Mutating a nanobody against an AsnC family regulator

A tyrosine on a strand of the target sits among the residues of this site, with a lysine, a serine and the chain's first methionine for company, and with acidic loops and hydrophobic side chains nearby. The target is an AsnC family transcriptional regulator from Pseudoruegeria sp. SK021, possibly a single domain of it, and the binder is a nanobody of 118 residues. Plausible as they may look, all the structures and binding effects here are computed, and none has been measured.

Target sequence: MNCVFVQIRCVPGTTYKVADEITLRELHSELYSTSGNFDLLLKLYVPDGVDIGKFINDNLLDIKGIERTLTTLTFKAF

Starting nanobody: QVQLVESGGGLVQAGGSLRLSCAASGSSGKFFMYGWYRQAPGKQRDFLAVIYRNGFTYYADSVKGRFTISRDNAKNTAYLQMNSLKVEDTAVYYCAATIYGPYEQDYWGQGTQVTVSS

Folding the sequences together gives this model.
């Protein structure tokens, strides 16, 4: 099981609509609005043996309002 | 201690169906997710399907439309319905489960053999 963080930049005015769609899809373990260069921070788990990029593309990136994402892989929780 | 036990494997003709079960014990229904994998002789273990506690599912392209994962949280059990079976589906099938929280751990079953004959 792989823990992954995705920072999401949204089209201005669409952040809550994007967050609602992520919530409806039930993809996240945690979802936050954030300040800075991105609008949302998403924590999700990806099964072992799955291409993480493909998983995110298949399940996240077709949501209207997403401009760009930055995915951070994790290796260990302390 | 968490244990996962697969059952429902066996011999089936091509085009047939099987339903696998994965019974989990040793945890009070705190499984965040169940997954199904398979391994044919001489090959790497392949991902097939996952189901999250909230009902979200994801499938490998090779089995999408033929296999369906489900779970019964009251029984701490996951299922894999396999339809339209092909000879290339012959493998040992493994269940995996993950517990949520600071003690996140992956658990694996011992496997159940599925053999698809022509």
């Amino acid at each position: 099981m792989n823990c992954v963080f995705v920072q999401i930049r949204c089209v201005p005015g669409t952040t809550y609509k994007v967050a609602d769609e992520i919530t409806l899809r039930e993809l996240h373990s945690e979802l936050y609005s954030t300040s800075g260069n991105f609008d949302l921070l998403l924590k999700l788990y990806v099964p072992d043996g799955v291409d993480i990029g493909k998983f995110i593309n298949d399940n996240l990136l077709d949501i209207k309002g997403i401009e760009r994402t930055l995915t951070t892989l994790t290796f260990k929780a302390f | 201690q968490v244990q996962l036990v697969e059952s429902g494997g066996g011999l089936v003709q091509a085009g047939g169906s099987l339903r696998l079960s994965c019974a989990a014990s040793g945890s009070s229904g705190k499984f965040f997710m169940y997954g199904w994998y398979r391994q044919a002789p001489g090959k790497q273990r392949d991902f097939l399907a996952v189901i999250y506690r909230n009902g979200f599912t994801y499938y490998a392209d090779s089995v999408k439309g033929r296999f369906t994962i489900s779970r019964d949280n009251a029984k701490n059990t996951a299922y894999l319905q396999m339809n339209s079976l092909k000879v290339e589906d012959t493998a040992v099938y493994y269940c995996a489960a993950t517990i949520y929280g600071p003690y996140e751990q992956d658990y694996w079953g011992q496997g159940t053999q599925v053999t698809v004959s022509s």

Residues are numbered sequentially along each chain, with no antibody numbering scheme. Mutations are always in the binder. Each step is made on the baseline, the best design so far, and compared with it.

Step 1. Is binding better after N54G+Y100D, or not? Prediction: Better, yes, and by a large margin. In CDR3, Y100 only rests against target S29, whereas D100 hydrogen-bonds to target S29 and Y45, packs on Y45 and forms a salt bridge with target K43. A carboxylate suits this cluster of hydroxyls and positive charge. In CDR2, N54 packs on target E26 and bonds to its backbone, while G54 hardly reaches it. The aspartate is the more obvious explanation, but the mutations arrive together and neither can claim the gain alone. Both enter the baseline.

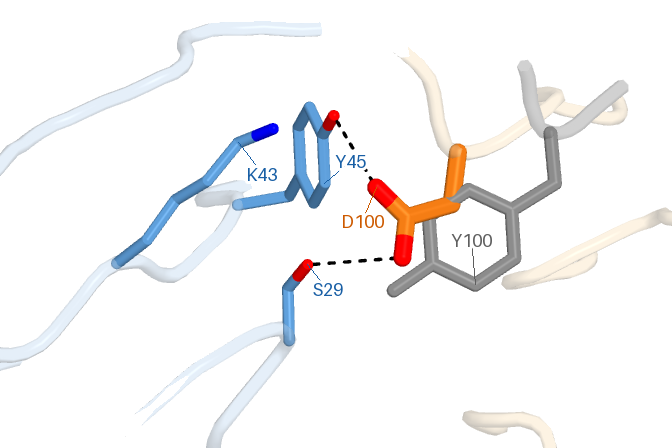
Y100D beside target S29, K43 and Y45, with the old side chain in gray, the new one in orange and the target's residues in blue. Dashes in these pictures mark polar contacts in a single prediction; only those that persist from model to model count as bonds in the text.

Step 2. What is the binding outcome of F32K+T98I? Prediction: A reduction. In CDR1, F32 lies against target H28, S29 and Y45; K32 gains a hydrogen bond to S29 but leaves H28. In CDR3, I98 adds target Y45 to the M1 contact that threonine makes. Meanwhile binder D100 loses its salt bridge and its hold on Y45. Perhaps the new lysine disturbs that polar cluster, though the pair does not separate the causes. The baseline stays.

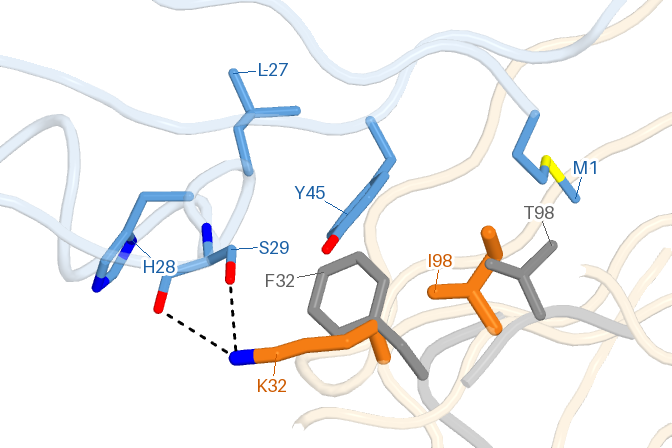
F32K+T98I with target M1, H28, S29 and Y45.

Step 3. Does D106E make this a weaker binder? Prediction: Not weaker, just about equivalent. Either acid at this CDR3 position packs on target M1, bonds to its backbone and sits close to the like charge of target D48. Framework Y37 of the binder loses its bond to the D48 backbone, at no evident net cost. We keep D106.

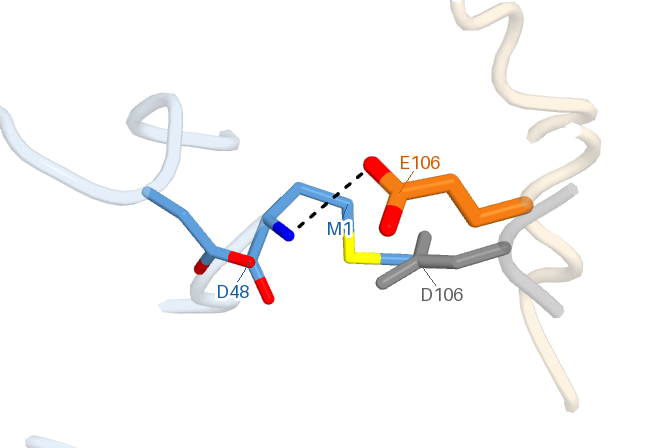
D106E with target M1 and D48.

Step 4. Does F56I+E104D leave the target bound more firmly than the baseline does? Prediction: No, less firmly. In CDR2, F56 spans target L27, F55 and N59, and isoleucine retains only L27. In CDR3, E104 just grazes target M1 and A77, and the shorter aspartate finds no lasting contact. Either loss could matter, and neither mutation is kept.

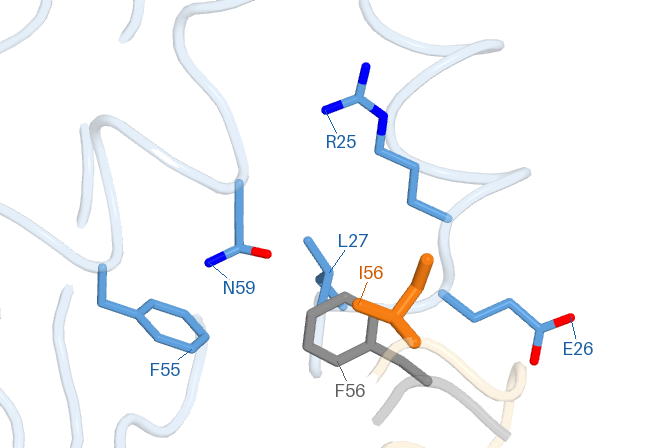
F56I with target L27, F55 and N59.

Step 5. Does F56S+D106E damage binding? Prediction: It doesn't; binding is stable. S56 also gives up target F55 and N59, but it keeps L27 and bonds to the backbone of target R25, while binder Y58 picks up a hydrogen bond to target D58. E106 touches target M1 as before. Since D106E alone is neutral, we can infer that the ring at 56 is dispensable. The baseline stands.

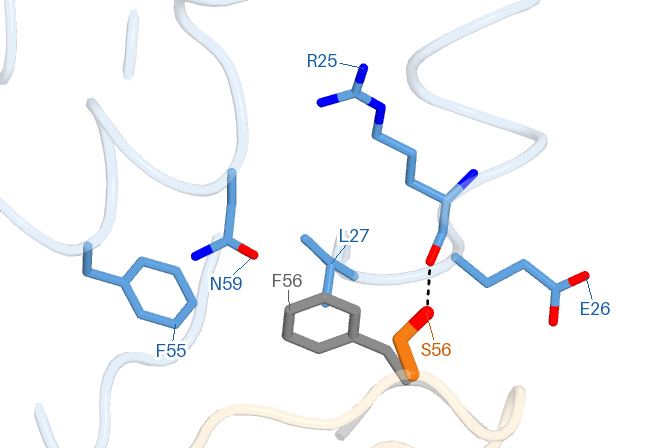
F56S with target R25, L27, F55 and N59.

Step 6. Is binding better after Y52F+Y58F, or not? Prediction: Not. It's worse. Each CDR2 tyrosine loses its hydroxyl. F52 still packs on target L27 and adds F55, but cannot make the hydrogen bond from Y52 to the backbone of target Y45. F58 packs on target V50 and F55 just as Y58 does. The missing backbone bond is the likelier cause, and both tyrosines stay.

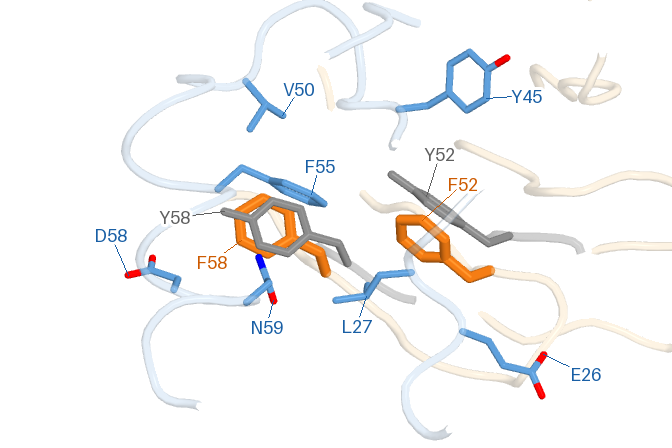
Y52F+Y58F with target L27, Y45, V50 and F55.

Step 7. What is the binding outcome of F56L+P102V? Prediction: No meaningful shift. L56 touches only target L27, and binder Y58 again bonds to target D58. At 102 in CDR3, proline and valine alike merely brush target A77 and F78. Leucine makes the same contact as isoleucine in step 4, so that step's decline may come from branching or from E104D. Nothing is carried forward.

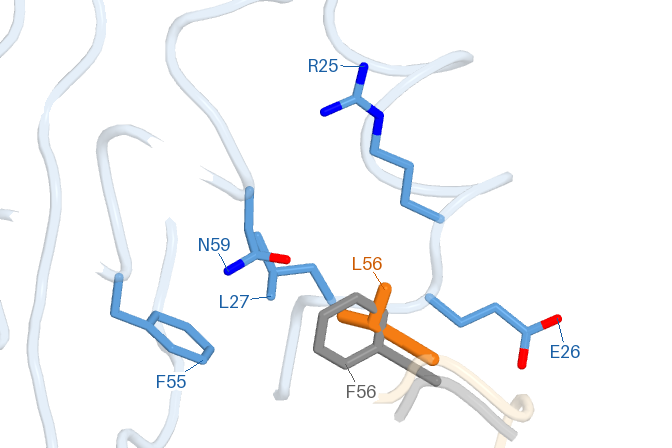
F56L with target L27, F55 and N59.

Step 8. Does Y52W+G54E make this a weaker binder? Prediction: Yes, a weaker binder. W52 packs on target L27 and F55 but lacks the bond to the Y45 backbone. E54 presses against target E26, placing one acid beside another where glycine carries no charge. The salt bridge from binder D100 to target K43 also disappears. Both mutations are plausible liabilities, and both are dropped.

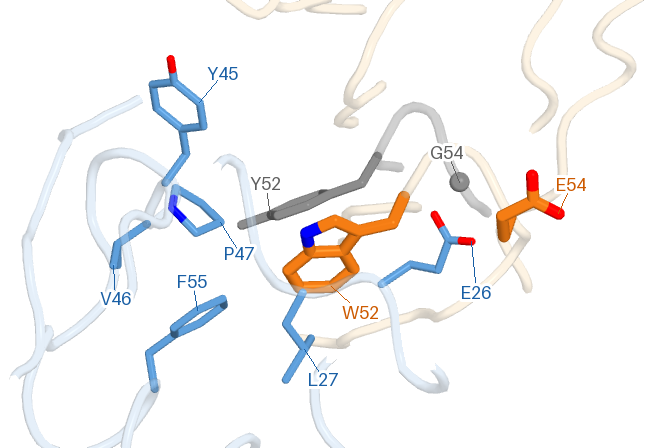
Y52W+G54E with target E26, L27, Y45 and F55.

Step 9. Does F56Y+E104R leave the target bound more firmly than the baseline does? Prediction: No, about as firmly. Y56 trades target F55 for R25 and adds a hydrogen bond to target N59. R104 reaches much further into the site than glutamate, packing on target M1 and Y45 and bonding to the M1 backbone. The contacts look richer and do not explain the flat result. The baseline is unchanged.

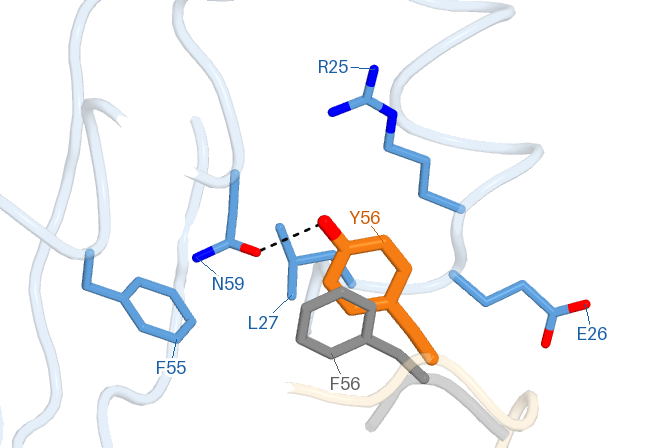
F56Y with target R25, L27, F55 and N59.

Step 10. Does T98L+E104R damage binding? Prediction: It doesn't; binding improves. L98 keeps the threonine's contact with target M1 and extends to Y45, and R104 packs on Y45 too, which the glutamate does not. The backbone of binder G55 also gains a bond to target E26. Leucine and the long arm of arginine are well suited to covering an aromatic ring, which may explain the gain. The pair shares the credit and joins the baseline.

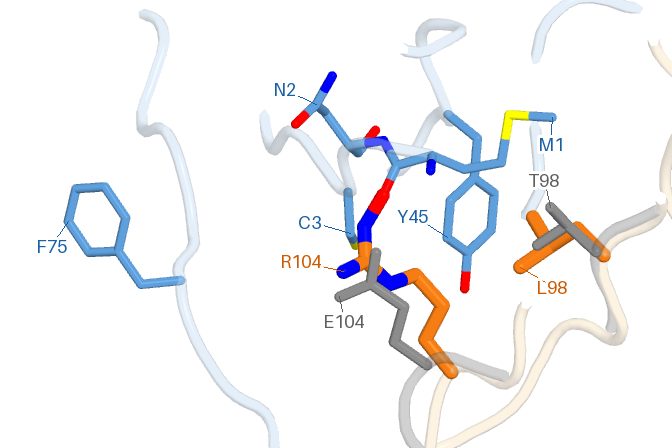
T98L+E104R with target M1, C3 and Y45.

Step 11. Is binding better after Y52W alone, or not? Prediction: Not. It's worse. Tryptophan packs on target L27 and F55 and even bonds to the L27 backbone, but the bond to the Y45 backbone goes, as does the one from binder G55 to target E26. With step 6, this suggests that the placement of the tyrosine hydroxyl matters more than aromatic bulk. Y52 remains.

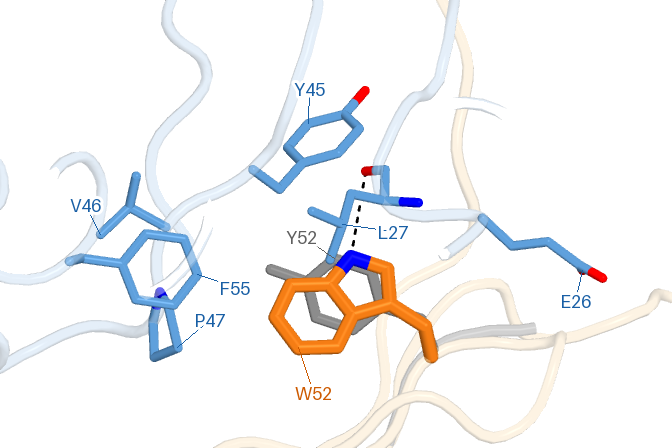
Y52W with target E26, L27, Y45 and F55.

Step 12. What is the binding outcome of G54S? Prediction: A reduction. Serine packs on target E26 and bonds to its backbone, much as the original asparagine does, while binder G55 loses its own bond to E26. Asparagine, glutamate and serine all touch E26, and all appear in designs predicted to be poorer than their glycine counterparts. Possibly this turn needs the backbone freedom of glycine, which we keep.

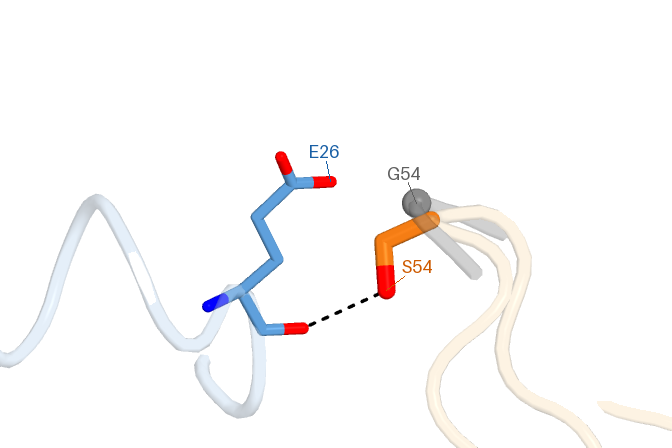
G54S with target E26.

Step 13. Does F56S+R104M make this a weaker binder? Prediction: Yes, a weaker one. S56 again settles for target L27 and the R25 backbone, and the bond from binder G55 to target E26 is lost. M104 retains the packing on target Y45 and adds M1, but has no charge. Because serine is tolerated in step 5, suspicion falls on losing the arginine, although the baseline has changed since then. Neither mutation is adopted.

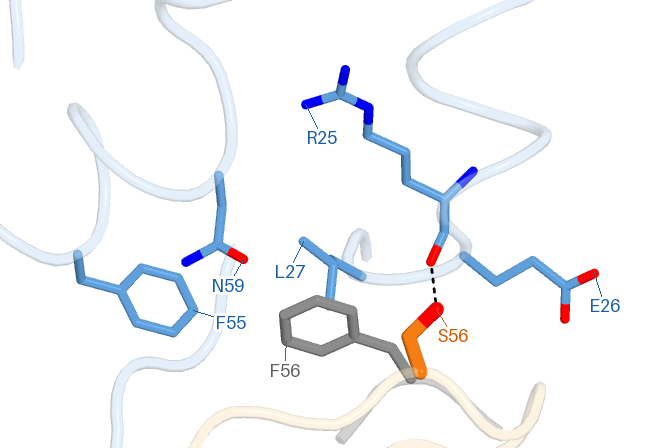
F56S with target R25, E26, L27 and F55.

Step 14. Does L98V leave the target bound more firmly than the baseline does? Prediction: No, less firmly. Valine touches the same target residues, M1 and Y45, so its partners alone do not explain the drop; further away, binder G55 loses its bond to target E26. Being shorter and branched near the backbone, like the original threonine, valine may fill the space less well. L98 stays.

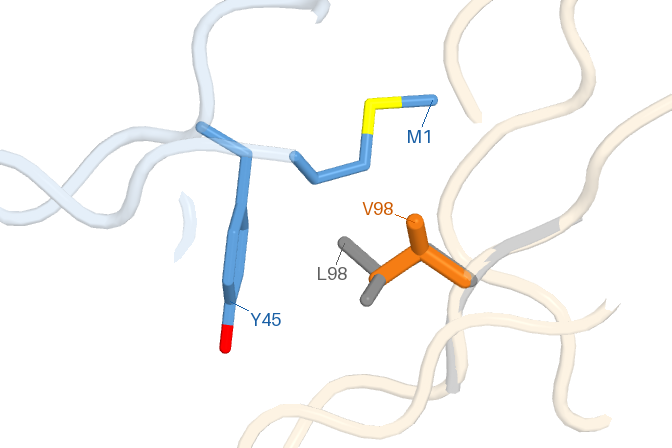
L98V with target M1 and Y45.

Step 15. Does V50Y+D106Y damage binding? Prediction: It does; binding suffers badly. In CDR2, binder V50 already packs on target P47, and the much larger tyrosine finds no new partner. Y106 removes the like charge near target D48, but also forfeits the bond to the M1 backbone. Crowding at P47, the missing bond or both could be responsible. The pair is discarded.

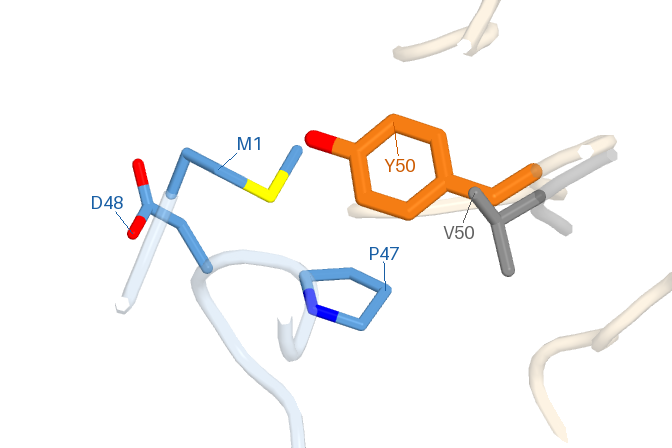
V50Y with target M1, P47 and D48.

Step 16. Is binding better after R104E+D106P, or not? Prediction: Not. It's worse. Glutamate at 104 leaves target Y45 and makes no dependable contact. P106 scarcely meets target M1 and loses the backbone bond. As in step 15, relieving the repulsion near target D48 does not rescue a design lacking that bond, though a second mutation clouds both cases. R104 and D106 remain.

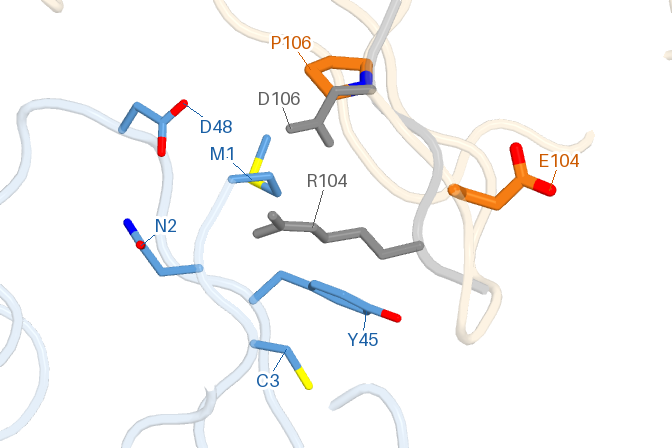
R104E+D106P with target M1, Y45 and D48.

Step 17. What is the binding outcome of Y52V+D100W? Prediction: A large reduction. The mutant cannot be placed on the target with confidence, so we have no new contacts to read. Valine lacks the hydroxyl that bonds to the backbone of target Y45, and tryptophan lacks the carboxylate that engages target S29, K43 and Y45. Removing both polar anchors may leave too little to fix the orientation. The baseline holds.

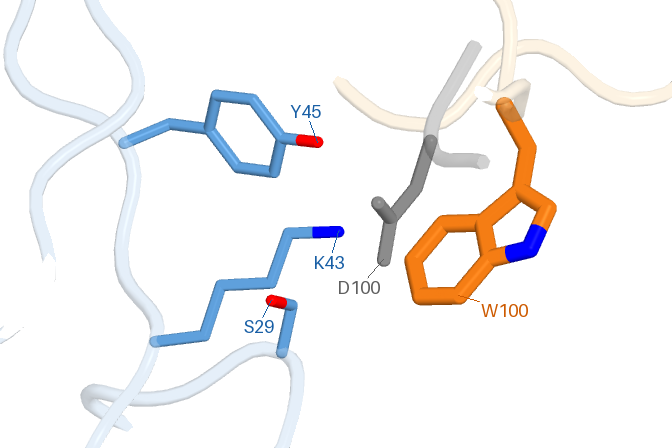
D100W with target S29, K43 and Y45.

Step 18. Does F32N make this a weaker binder? Prediction: Yes, a weaker binder. Phenylalanine covers target H28, S29 and Y45, while the small, polar asparagine only skims the last two. Binder G55 also loses its bond to target E26. This single mutation, together with the lysine of step 2, suggests that the patch prefers a broad nonpolar face. F32 is retained.

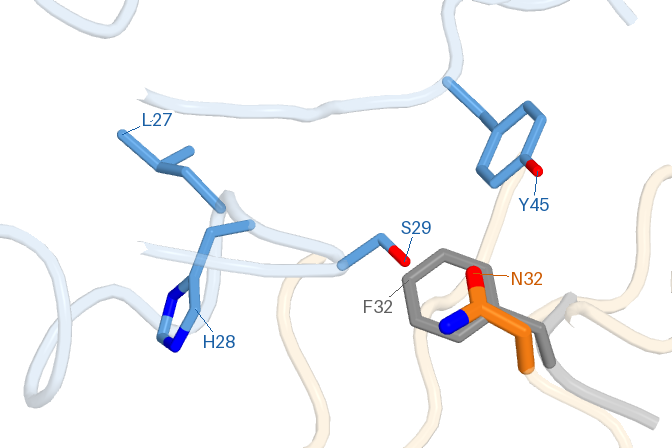
F32N with target H28, S29 and Y45.

Step 19. Does F56G leave the target bound more firmly than the baseline does? Prediction: Yes, more firmly. The ring's packing on target E26, L27, F55 and N59 vanishes, and G56 instead makes a backbone-to-backbone hydrogen bond with E26, which binder G55 releases. Binder Y52 now packs on target Y45 and F55, and binder Y58 leaves target V50 and bonds to D58. Similar tyrosine shifts accompany other replacements at 56 without a predicted gain, so the distinguishing feature is probably the close backbone approach that glycine allows. F56G enters the baseline.

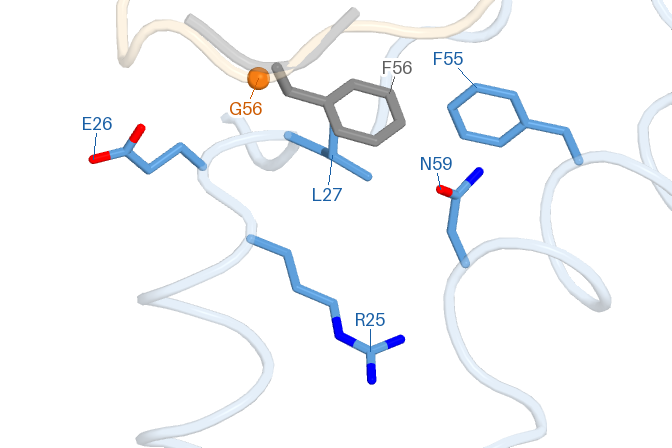
F56G with target E26, L27, F55 and N59.

The best design overall is that of step 19, carrying N54G+F56G+T98L+Y100D+E104R. It is predicted to bind far better than the start, and its modelled interface is a confident one.

Final nanobody: QVQLVESGGGLVQAGGSLRLSCAASGSSGKFFMYGWYRQAPGKQRDFLAVIYRGGGTYYADSVKGRFTISRDNAKNTAYLQMNSLKVEDTAVYYCAALIDGPYRQDYWGQGTQVTVSS

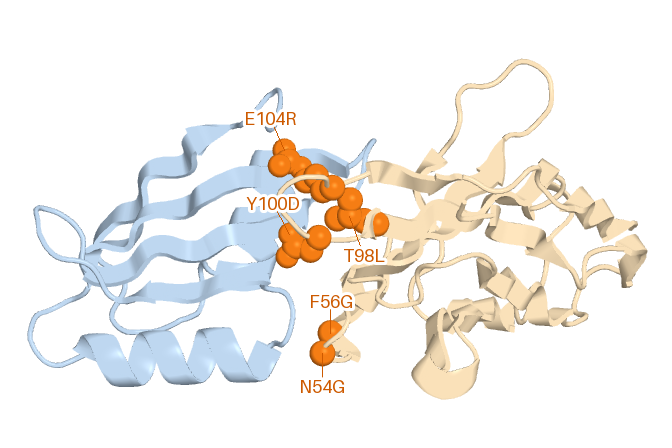
The whole final complex, with the target in pale blue, the binder in pale orange and the side chains that differ from the start as orange spheres.

What, then, does this target want from a binder? The predictions favor surrounding target Y45, with an aromatic side chain at binder position 32, leucine at 98, arginine at 104 and a tyrosine at 52 whose hydroxyl reaches the target backbone. They favor aspartate at 100 for target S29, K43 and Y45, despite the nearby target E30, and either acid at 106 for the backbone of target M1. Beside target E26 they favor glycine at 54 and 56. The supporting contacts are best left in place: binder M33 on target M1 and Y45, Y37 on target D48, F47 and V50 on target P47, and Y58 on target F55, D58 and N59.

The predictions argue against replacing Y52, putting a polar residue at 32, shortening L98 or restoring a side chain at 54. With less certainty, because these mutations come in pairs, they also disfavor bulk at 50 or 100, an acid at 104 and giving up the backbone bond at 106.